Side-chain replacements in a minibinder against a DJ-1 family protein

The target was a DJ-1 family protein from Bacteroidales.

Target sequence: MNVSYLFLAPGFEEMEAIAVVDILRRGGLDVRTVSVGGGNEVTGAHQITIRADLSLEQIRPEEAECLIFPGGMPGAQHLSECEKLMTILQHHYDQERTVAAICAAPALVLSHLKTNRKLRVTCYPGFEKYLPDFEVVTDGVVVDGKMITGKGPGFAIPFGLAVLEQLRSAQVAGDVADGMLLL

Starting binder sequence: GKKKKKKKKKKIIFKRFMRIFRYRLNLFLFNVRAIAAAGGDDADERIQERLQKFMKDFQDDFQEFQKEMEKVQ

Structure prediction before any mutation:
Amino acid sequence: MNVSYLFLAPGFEEMEAIAVVDILRRGGLDVRTVSVGGGNEVTGAHQITIRADLSLEQIRPEEAECLIFPGGMPGAQHLSECEKLMTILQHHYDQERTVAAICAAPALVLSHLKTNRKLRVTCYPGFEKYLPDFEVVTDGVVVDGKMITGKGPGFAIPFGLAVLEQLRSAQVAGDVADGMLLL
Amino acid sequence: GKKKKKKKKKKIIFKRFMRIFRYRLNLFLFNVRAIAAAGGDDADERIQERLQKFMKDFQDDFQEFQKEMEKVQ
């Protein structure tokens, strides 16, 4: 049984976090929200408070199939400042397992990665300066091997579906998109 | 009987293929809109890369669809 973790820090982007969790769970995945930097209740950038499923101490990173980093300010910054999480991320990437980040998170979080090649990514406009070692593009959603990035909250749904396609199949992603009345 | 069951199975296979096609078309359009809105000297090249990817995925999906239809006979 493979688990995926979506990380929540104070100031996270609520649309991005919830859309991805919703979509992946519709696709049958075991997705757990993980509080970073405090208690189990995390307040987003737009003042929506949710109770995370787990704290960071409770995850089993060696069992994760996907690590998911929503944006939001200062949410993404708080994620990038968590040394334990950045170490977990690096090991996960080194194991060639899926990493997904959206909005400010590609810039602030993925810039910590030591990579074996210049990955193609997207990010929220204005954050490109944090990514000198990446090929930054203007696409809404980019899949480059096991790295999946999204531009911002307006792309949260296609970003979540791209993650679902990577972890399962185009058929599963298509079924979920159809059920969401997206198509 | 058997002919009615074959028609139902073919319809399921076709609907599945069309659902995947529509999903991929939707993603392609999301990305084209993002690239076009950003502009820049490389916008046309990026859109062409996205079109090439979309066309390749379509070809692969269509071949899988054909294989599944042939199995139903």

Every structure and binding effect below was computed, and none was measured.

1. Asn26Phe replaced a residue in the binder's first helix that lay against target Leu182 and Leu183. Under this replacement, the predicted interface became far weaker than that of the starting design. No reliable binding mode emerged, so the contacts could not show why the ring fared poorly in this sequence.

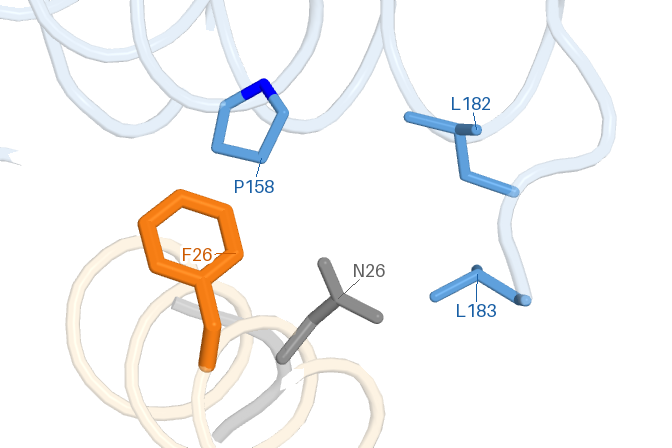
Asn26Phe beside target Pro158, Leu182 and Leu183, with the old side chain gray, the new one orange and target residues blue. The close-ups each come from a single predicted structure, whose polar contacts are dashed; some don't hold up in repeat predictions, and the text doesn't count them.

2. Asn26Pro changed the same neighbor of target Leu182 and Leu183. Predicted affinity stood far below that of the running best, still the starting design. The binder found no convincing position, perhaps because proline, lacking a backbone NH, disturbed the helix.

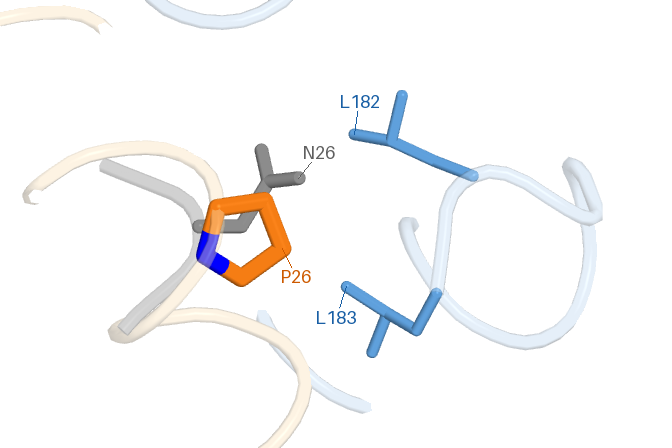
Asn26Pro, overlaid on the earlier pose, near target Leu182 and Leu183.

3. Arg22Glu reversed the charge of a first-helix residue that touched target Leu183. Swapping it in left a much weaker predicted binder. The candidate could not be placed reliably. An acid near target Asp178 may have been more than this version of the interface could tolerate.

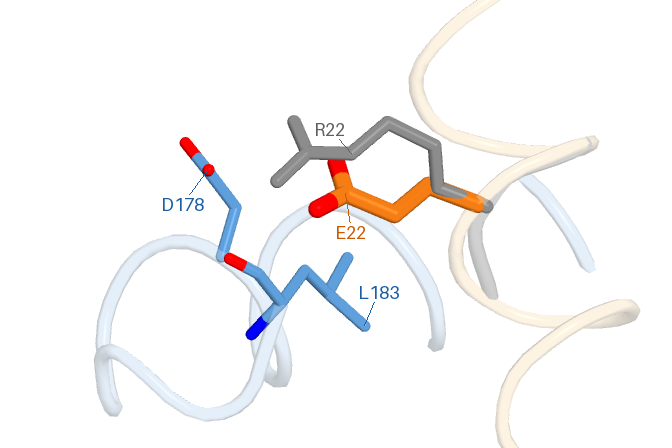
Arg22Glu, overlaid on the earlier pose, near target Asp178 and Leu183.

4. Arg24Leu and Phe30Tyr came together in the first helix, where Arg24 had formed a salt bridge with target Glu165 and Phe30 had rested on target Phe155 and Pro158. The pair badly hurt predicted binding. No dependable complex resulted, and the lost charge, the added hydroxyl or both could have been responsible.

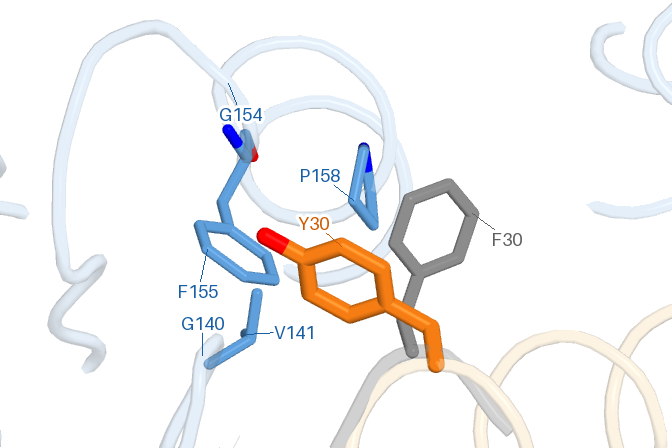
Phe30Tyr, overlaid on the earlier pose, near target Val141, Phe155 and Pro158.

5. Tyr23Glu removed a first-helix ring that nestled among target Leu161, Glu165, Ala173 and Gly174 and hydrogen-bonded to Glu165 and the Leu161 backbone. It left the binder's predicted hold far looser. The binding geometry became uncertain, probably because glutamate could neither fill that space nor donate hydrogen bonds.

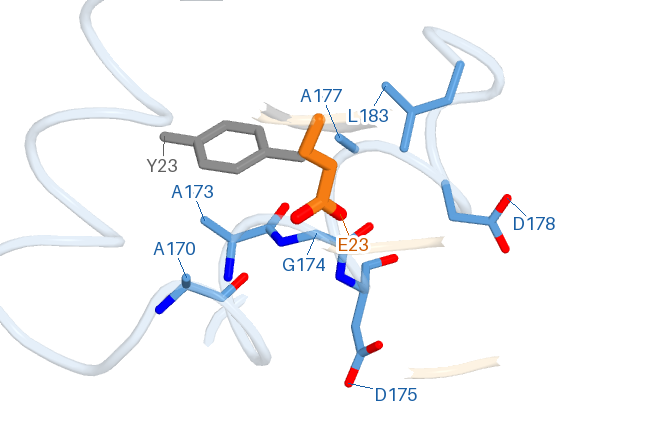
Tyr23Glu, overlaid on the earlier pose, near target Ala173, Gly174 and Asp178.

6. Arg50Gln altered the second helix, where the arginine had formed a salt bridge with target Asp139 and a hydrogen bond to the target's Val141 backbone. The modelled interface became stronger, and this candidate became the running best. Gln50 hydrogen-bonded to target Asp139. With binder Arg46 already paired to that acid, a shorter, neutral partner may have suited the loop better.

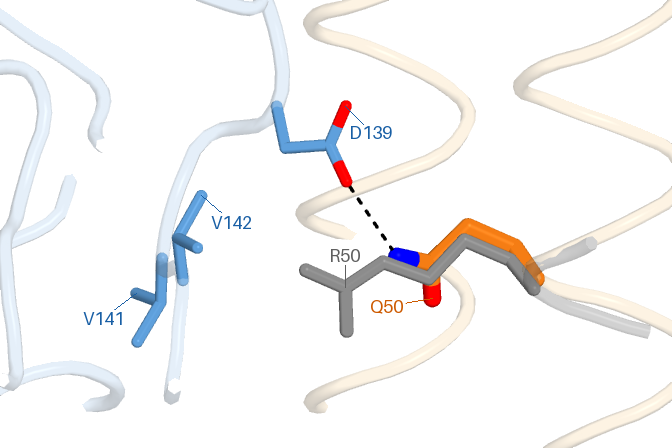
Arg50Gln beside target Asp139, Val141 and Val142.

7. Phe30Gln replaced the ring lying on target Phe155 and Pro158. Computed affinity stood above that of the running best, and the replacement was kept. Gln30 only grazed those residues, while binder Arg19 lost its salt bridge to target Asp178 and binder Asn26 lost touch with target Leu182. These contacts did not explain the gain.

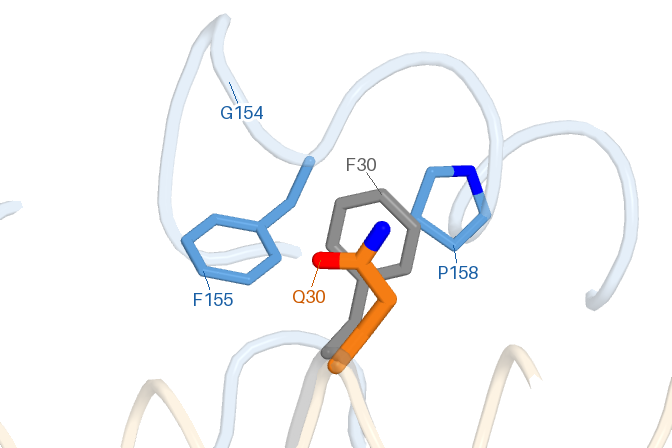
Phe30Gln beside target Gly154, Phe155 and Pro158.

8. Arg16Gln neutralized a first-helix residue that leaned on target Gln171. The swap left about as good a predicted binder and was not kept. Gln16 scarcely reached that glutamine, but contacts gained elsewhere, including the bridge from binder Arg19 to target Asp178, may have compensated.

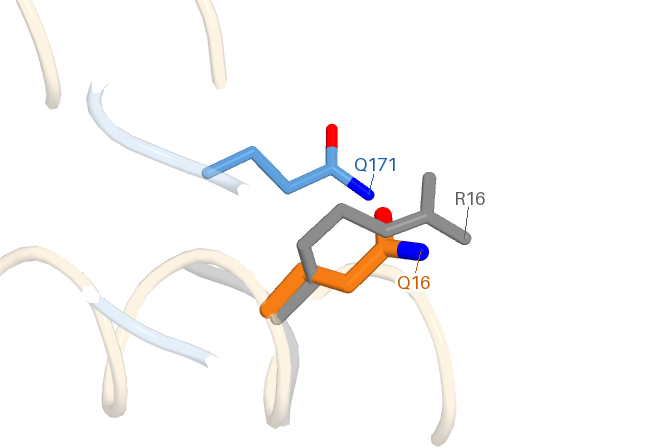
Arg16Gln beside target Gln171.

9. Arg16Lys put a different positive side chain at the same contact with target Gln171. It made little difference to predicted binding, so Arg16 stayed. Lysine preserved the contact, and binder Arg19 again paired with target Asp178. Position 16 seemed not to need arginine specifically.

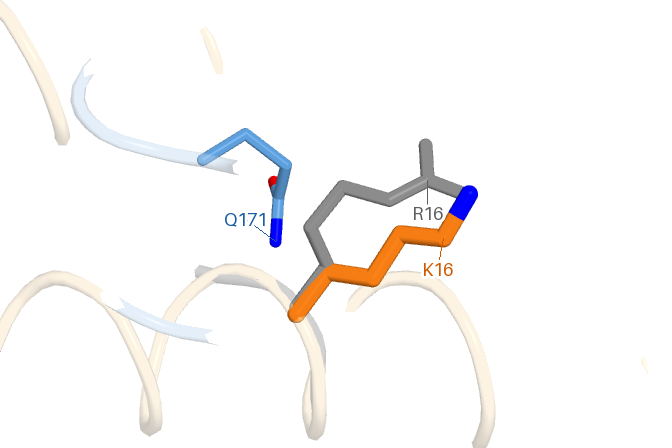
Arg16Lys beside target Gln171.

10. Asn26Ile was combined with Ala34Gly in the first helix. Asn26 had touched target Leu183, and Ala34 had sat against target Asp139 and Phe155. The pair left the modelled hold much looser and was dropped. Ile26 reached target Leu182 and Leu183, the Gly34 backbone hydrogen-bonded to target Lys151, and binder Leu27 shifted from target Val141 to Pro158. Glycine may have cost packing and helix stability, but neither replacement was tested alone.

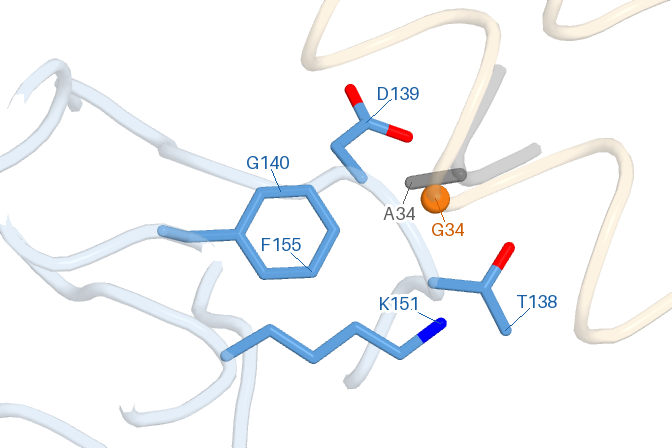
Ala34Gly beside target Asp139, Lys151 and Phe155.

11. Asn26Phe was tried again, now alongside Gln30 and Gln50, where the asparagine touched target Leu183. The predicted interface became stronger, and Phe26 was carried forward. Its ring settled among target Ile157, Pro158, Leu161, Leu182 and Leu183, plausibly burying that hydrophobic patch. Binder Leu25 also reached target Leu183, and binder Arg33 hydrogen-bonded to the backbone of target Gly154. The contrast with candidate 1 pointed to context: removing Phe30, one helical turn away, may have made room, although position 50 differed too.

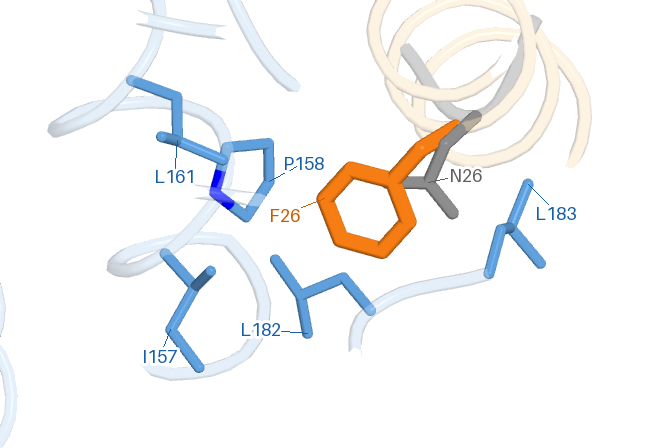
Asn26Phe beside target Ile157, Pro158, Leu161, Leu182 and Leu183.

12. Gln30Glu introduced a charge where the amide now rested on target Phe155 and Pro158. Predicted affinity stood about level with that of the running best, which kept Gln30. Glutamate made the same contacts, suggesting that shape mattered more than charge there.

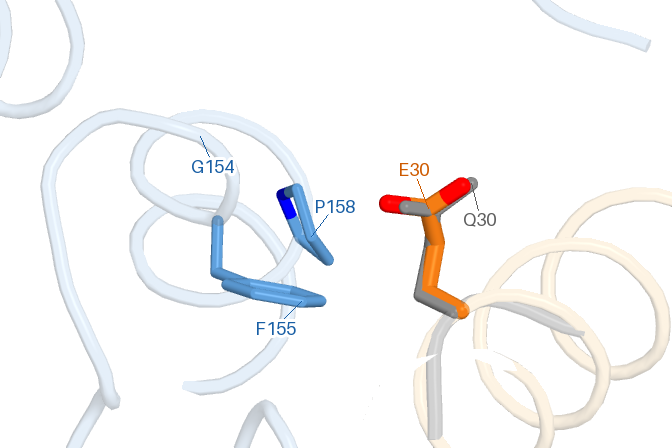
Gln30Glu beside target Gly154, Phe155 and Pro158.

13. Ile20Val and Leu27Met changed the first helix, where Ile20 had contacted target Ala170 and Gln171 and Leu27 had lain on target Pro158. Swapping them in gave a stronger predicted binder, and both were kept. Val20 retained the same partners, while Met27 added target Ala162. Flexible methionine may have fitted that target helix better, but its contribution could not be separated from valine's.

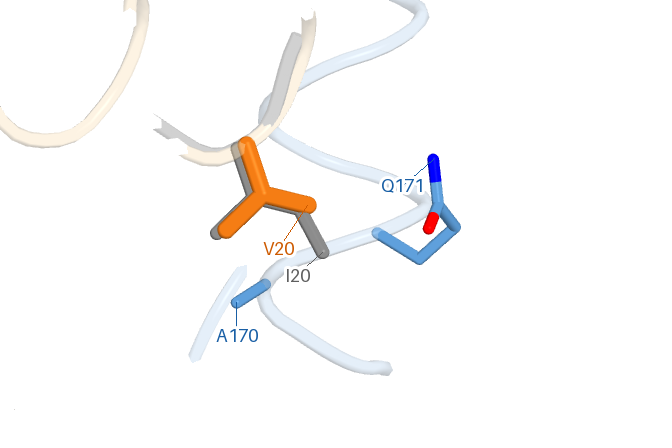
Ile20Val beside target Ala170 and Gln171.

14. Arg22Glu was paired with Phe26Tyr. Arg22 had bridged to target Asp178 and touched target Leu183, while Phe26 had covered the hydrophobic patch. Together they hardly changed predicted binding, and neither was adopted. Glu22 kept only target Leu183, and Tyr26 held target Leu161, Leu182 and Leu183 but lost Ile157 and Pro158. The improved interface may have absorbed a charge reversal that candidate 3 could not, though compensation by tyrosine was also possible.

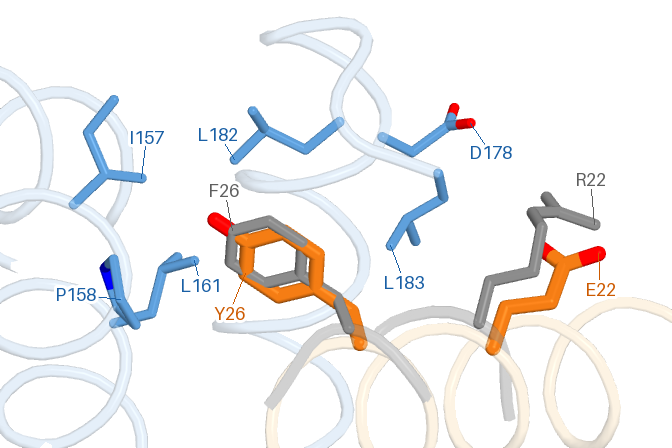
Phe26Tyr and Arg22Glu beside target Leu161, Asp178, Leu182 and Leu183.

15. Arg24Lys shortened the binder's salt-bridge partner for target Glu165. It left the computed hold roughly as it was, and Arg24 remained. Lysine merely brushed target Glu165 and Ala170, which suggested that the bridge contributed little in this design.

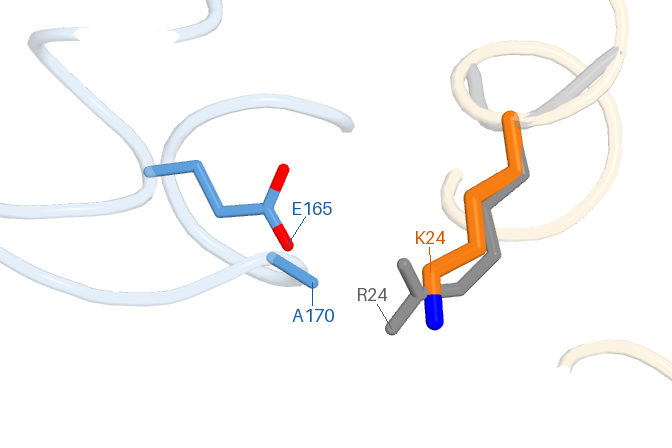
Arg24Lys beside target Glu165 and Ala170.

16. Asn31Phe replaced a first-helix amide that hydrogen-bonded to the backbone of target Gly140 and Val141. The predicted interface became far weaker, and the candidate was set aside. The ring lay against target Val141, while binder Arg22 lost its bridge to target Asp178 and binder Phe26 lost target Ile157. Nonpolar contact apparently could not substitute for the backbone hydrogen bonds.

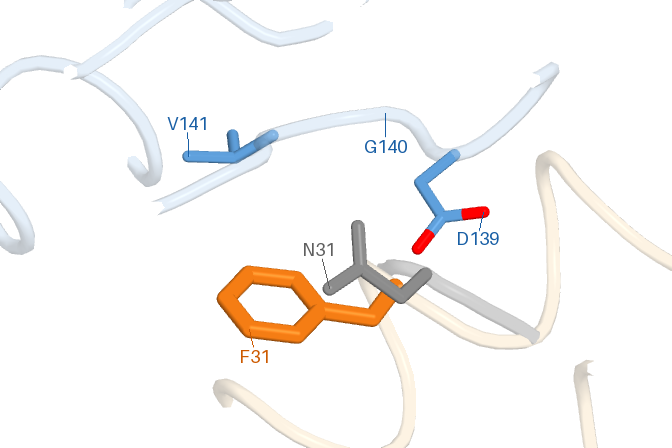
Asn31Phe beside target Asp139, Gly140 and Val141.

17. Ala38Ile and Glu49Pro altered the first and second helices, respectively. Ala38 had touched target Thr138, and Glu49 had formed a salt bridge with target Arg120. Modelled affinity stood far below that of the running best, which was unchanged. Ile38 still met the threonine, but Pro49 made no lasting contact, and binder Arg46 lost target Val137 and Asp139. Proline may have distorted the second helix, although the bulkier isoleucine could not be ruled out.

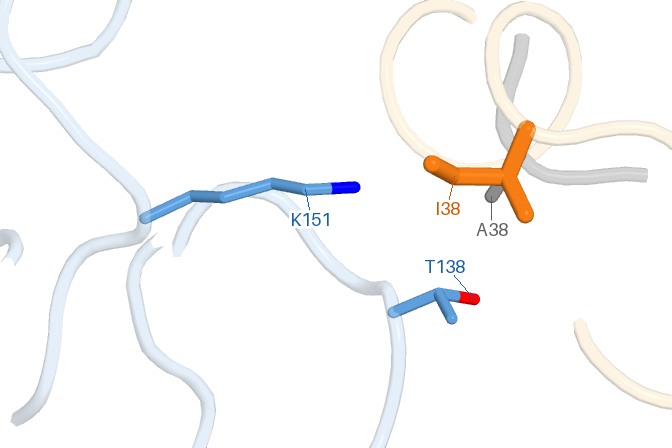
Ala38Ile beside target Thr138 and Lys151.

18. Phe26Trp enlarged the ring that sat among target Ile157, Pro158, Leu161, Leu182 and Leu183. The swap left a roughly equal predicted binder and was not retained. Tryptophan reached all of these except Ile157, so the patch seemed to accept extra bulk without rewarding it.

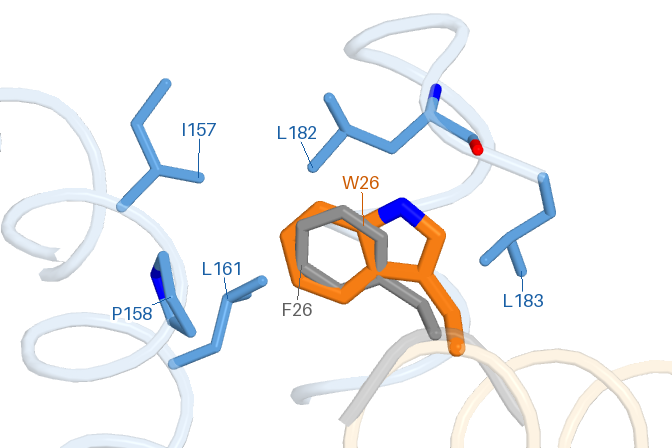
Phe26Trp beside target Ile157, Pro158, Leu161, Leu182 and Leu183.

The overall best was candidate 13, which carried Ile20Val, Asn26Phe, Leu27Met, Phe30Gln and Arg50Gln. It was predicted to bind far better than the starting design, with a confidently modelled interface.

Final binder sequence: GKKKKKKKKKKIIFKRFMRVFRYRLFMFLQNVRAIAAAGGDDADERIQEQLQKFMKDFQDDFQEFQKEMEKVQ

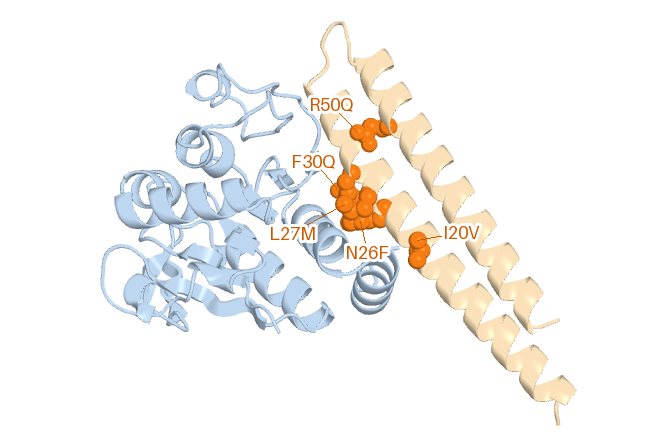
The final complex, with the target pale blue, the binder pale orange and side chains that differ from the start as orange spheres.

The predictions favored an interface carried mainly by the binder's first helix. Tyr23 supplied a ring and hydrogen bonds at target Leu161 and Glu165, and Asn31 offered a small amide to the target backbone at Gly140 and Val141. An aromatic residue at position 26 suited the hydrophobic patch around target Leu161, Leu182 and Leu183 once Gln30 and Gln50 were present. Position 30 favored glutamine or glutamate, Val20 and Met27 helped as a pair, and on the second helix Gln50 was preferred to arginine beside target Asp139. Positions 16 and 24 tolerated lysine.

The predictions disfavored an acid at binder position 23, phenylalanine at 31 and proline at 26. Proline at 49, glycine at 34, leucine at 24 and tyrosine at 30 were suspect, but each was tested only with another replacement. Phe26 and Glu22 each fared poorly in the starting sequence and better in later ones, so a replacement was best judged together with the rest of the design.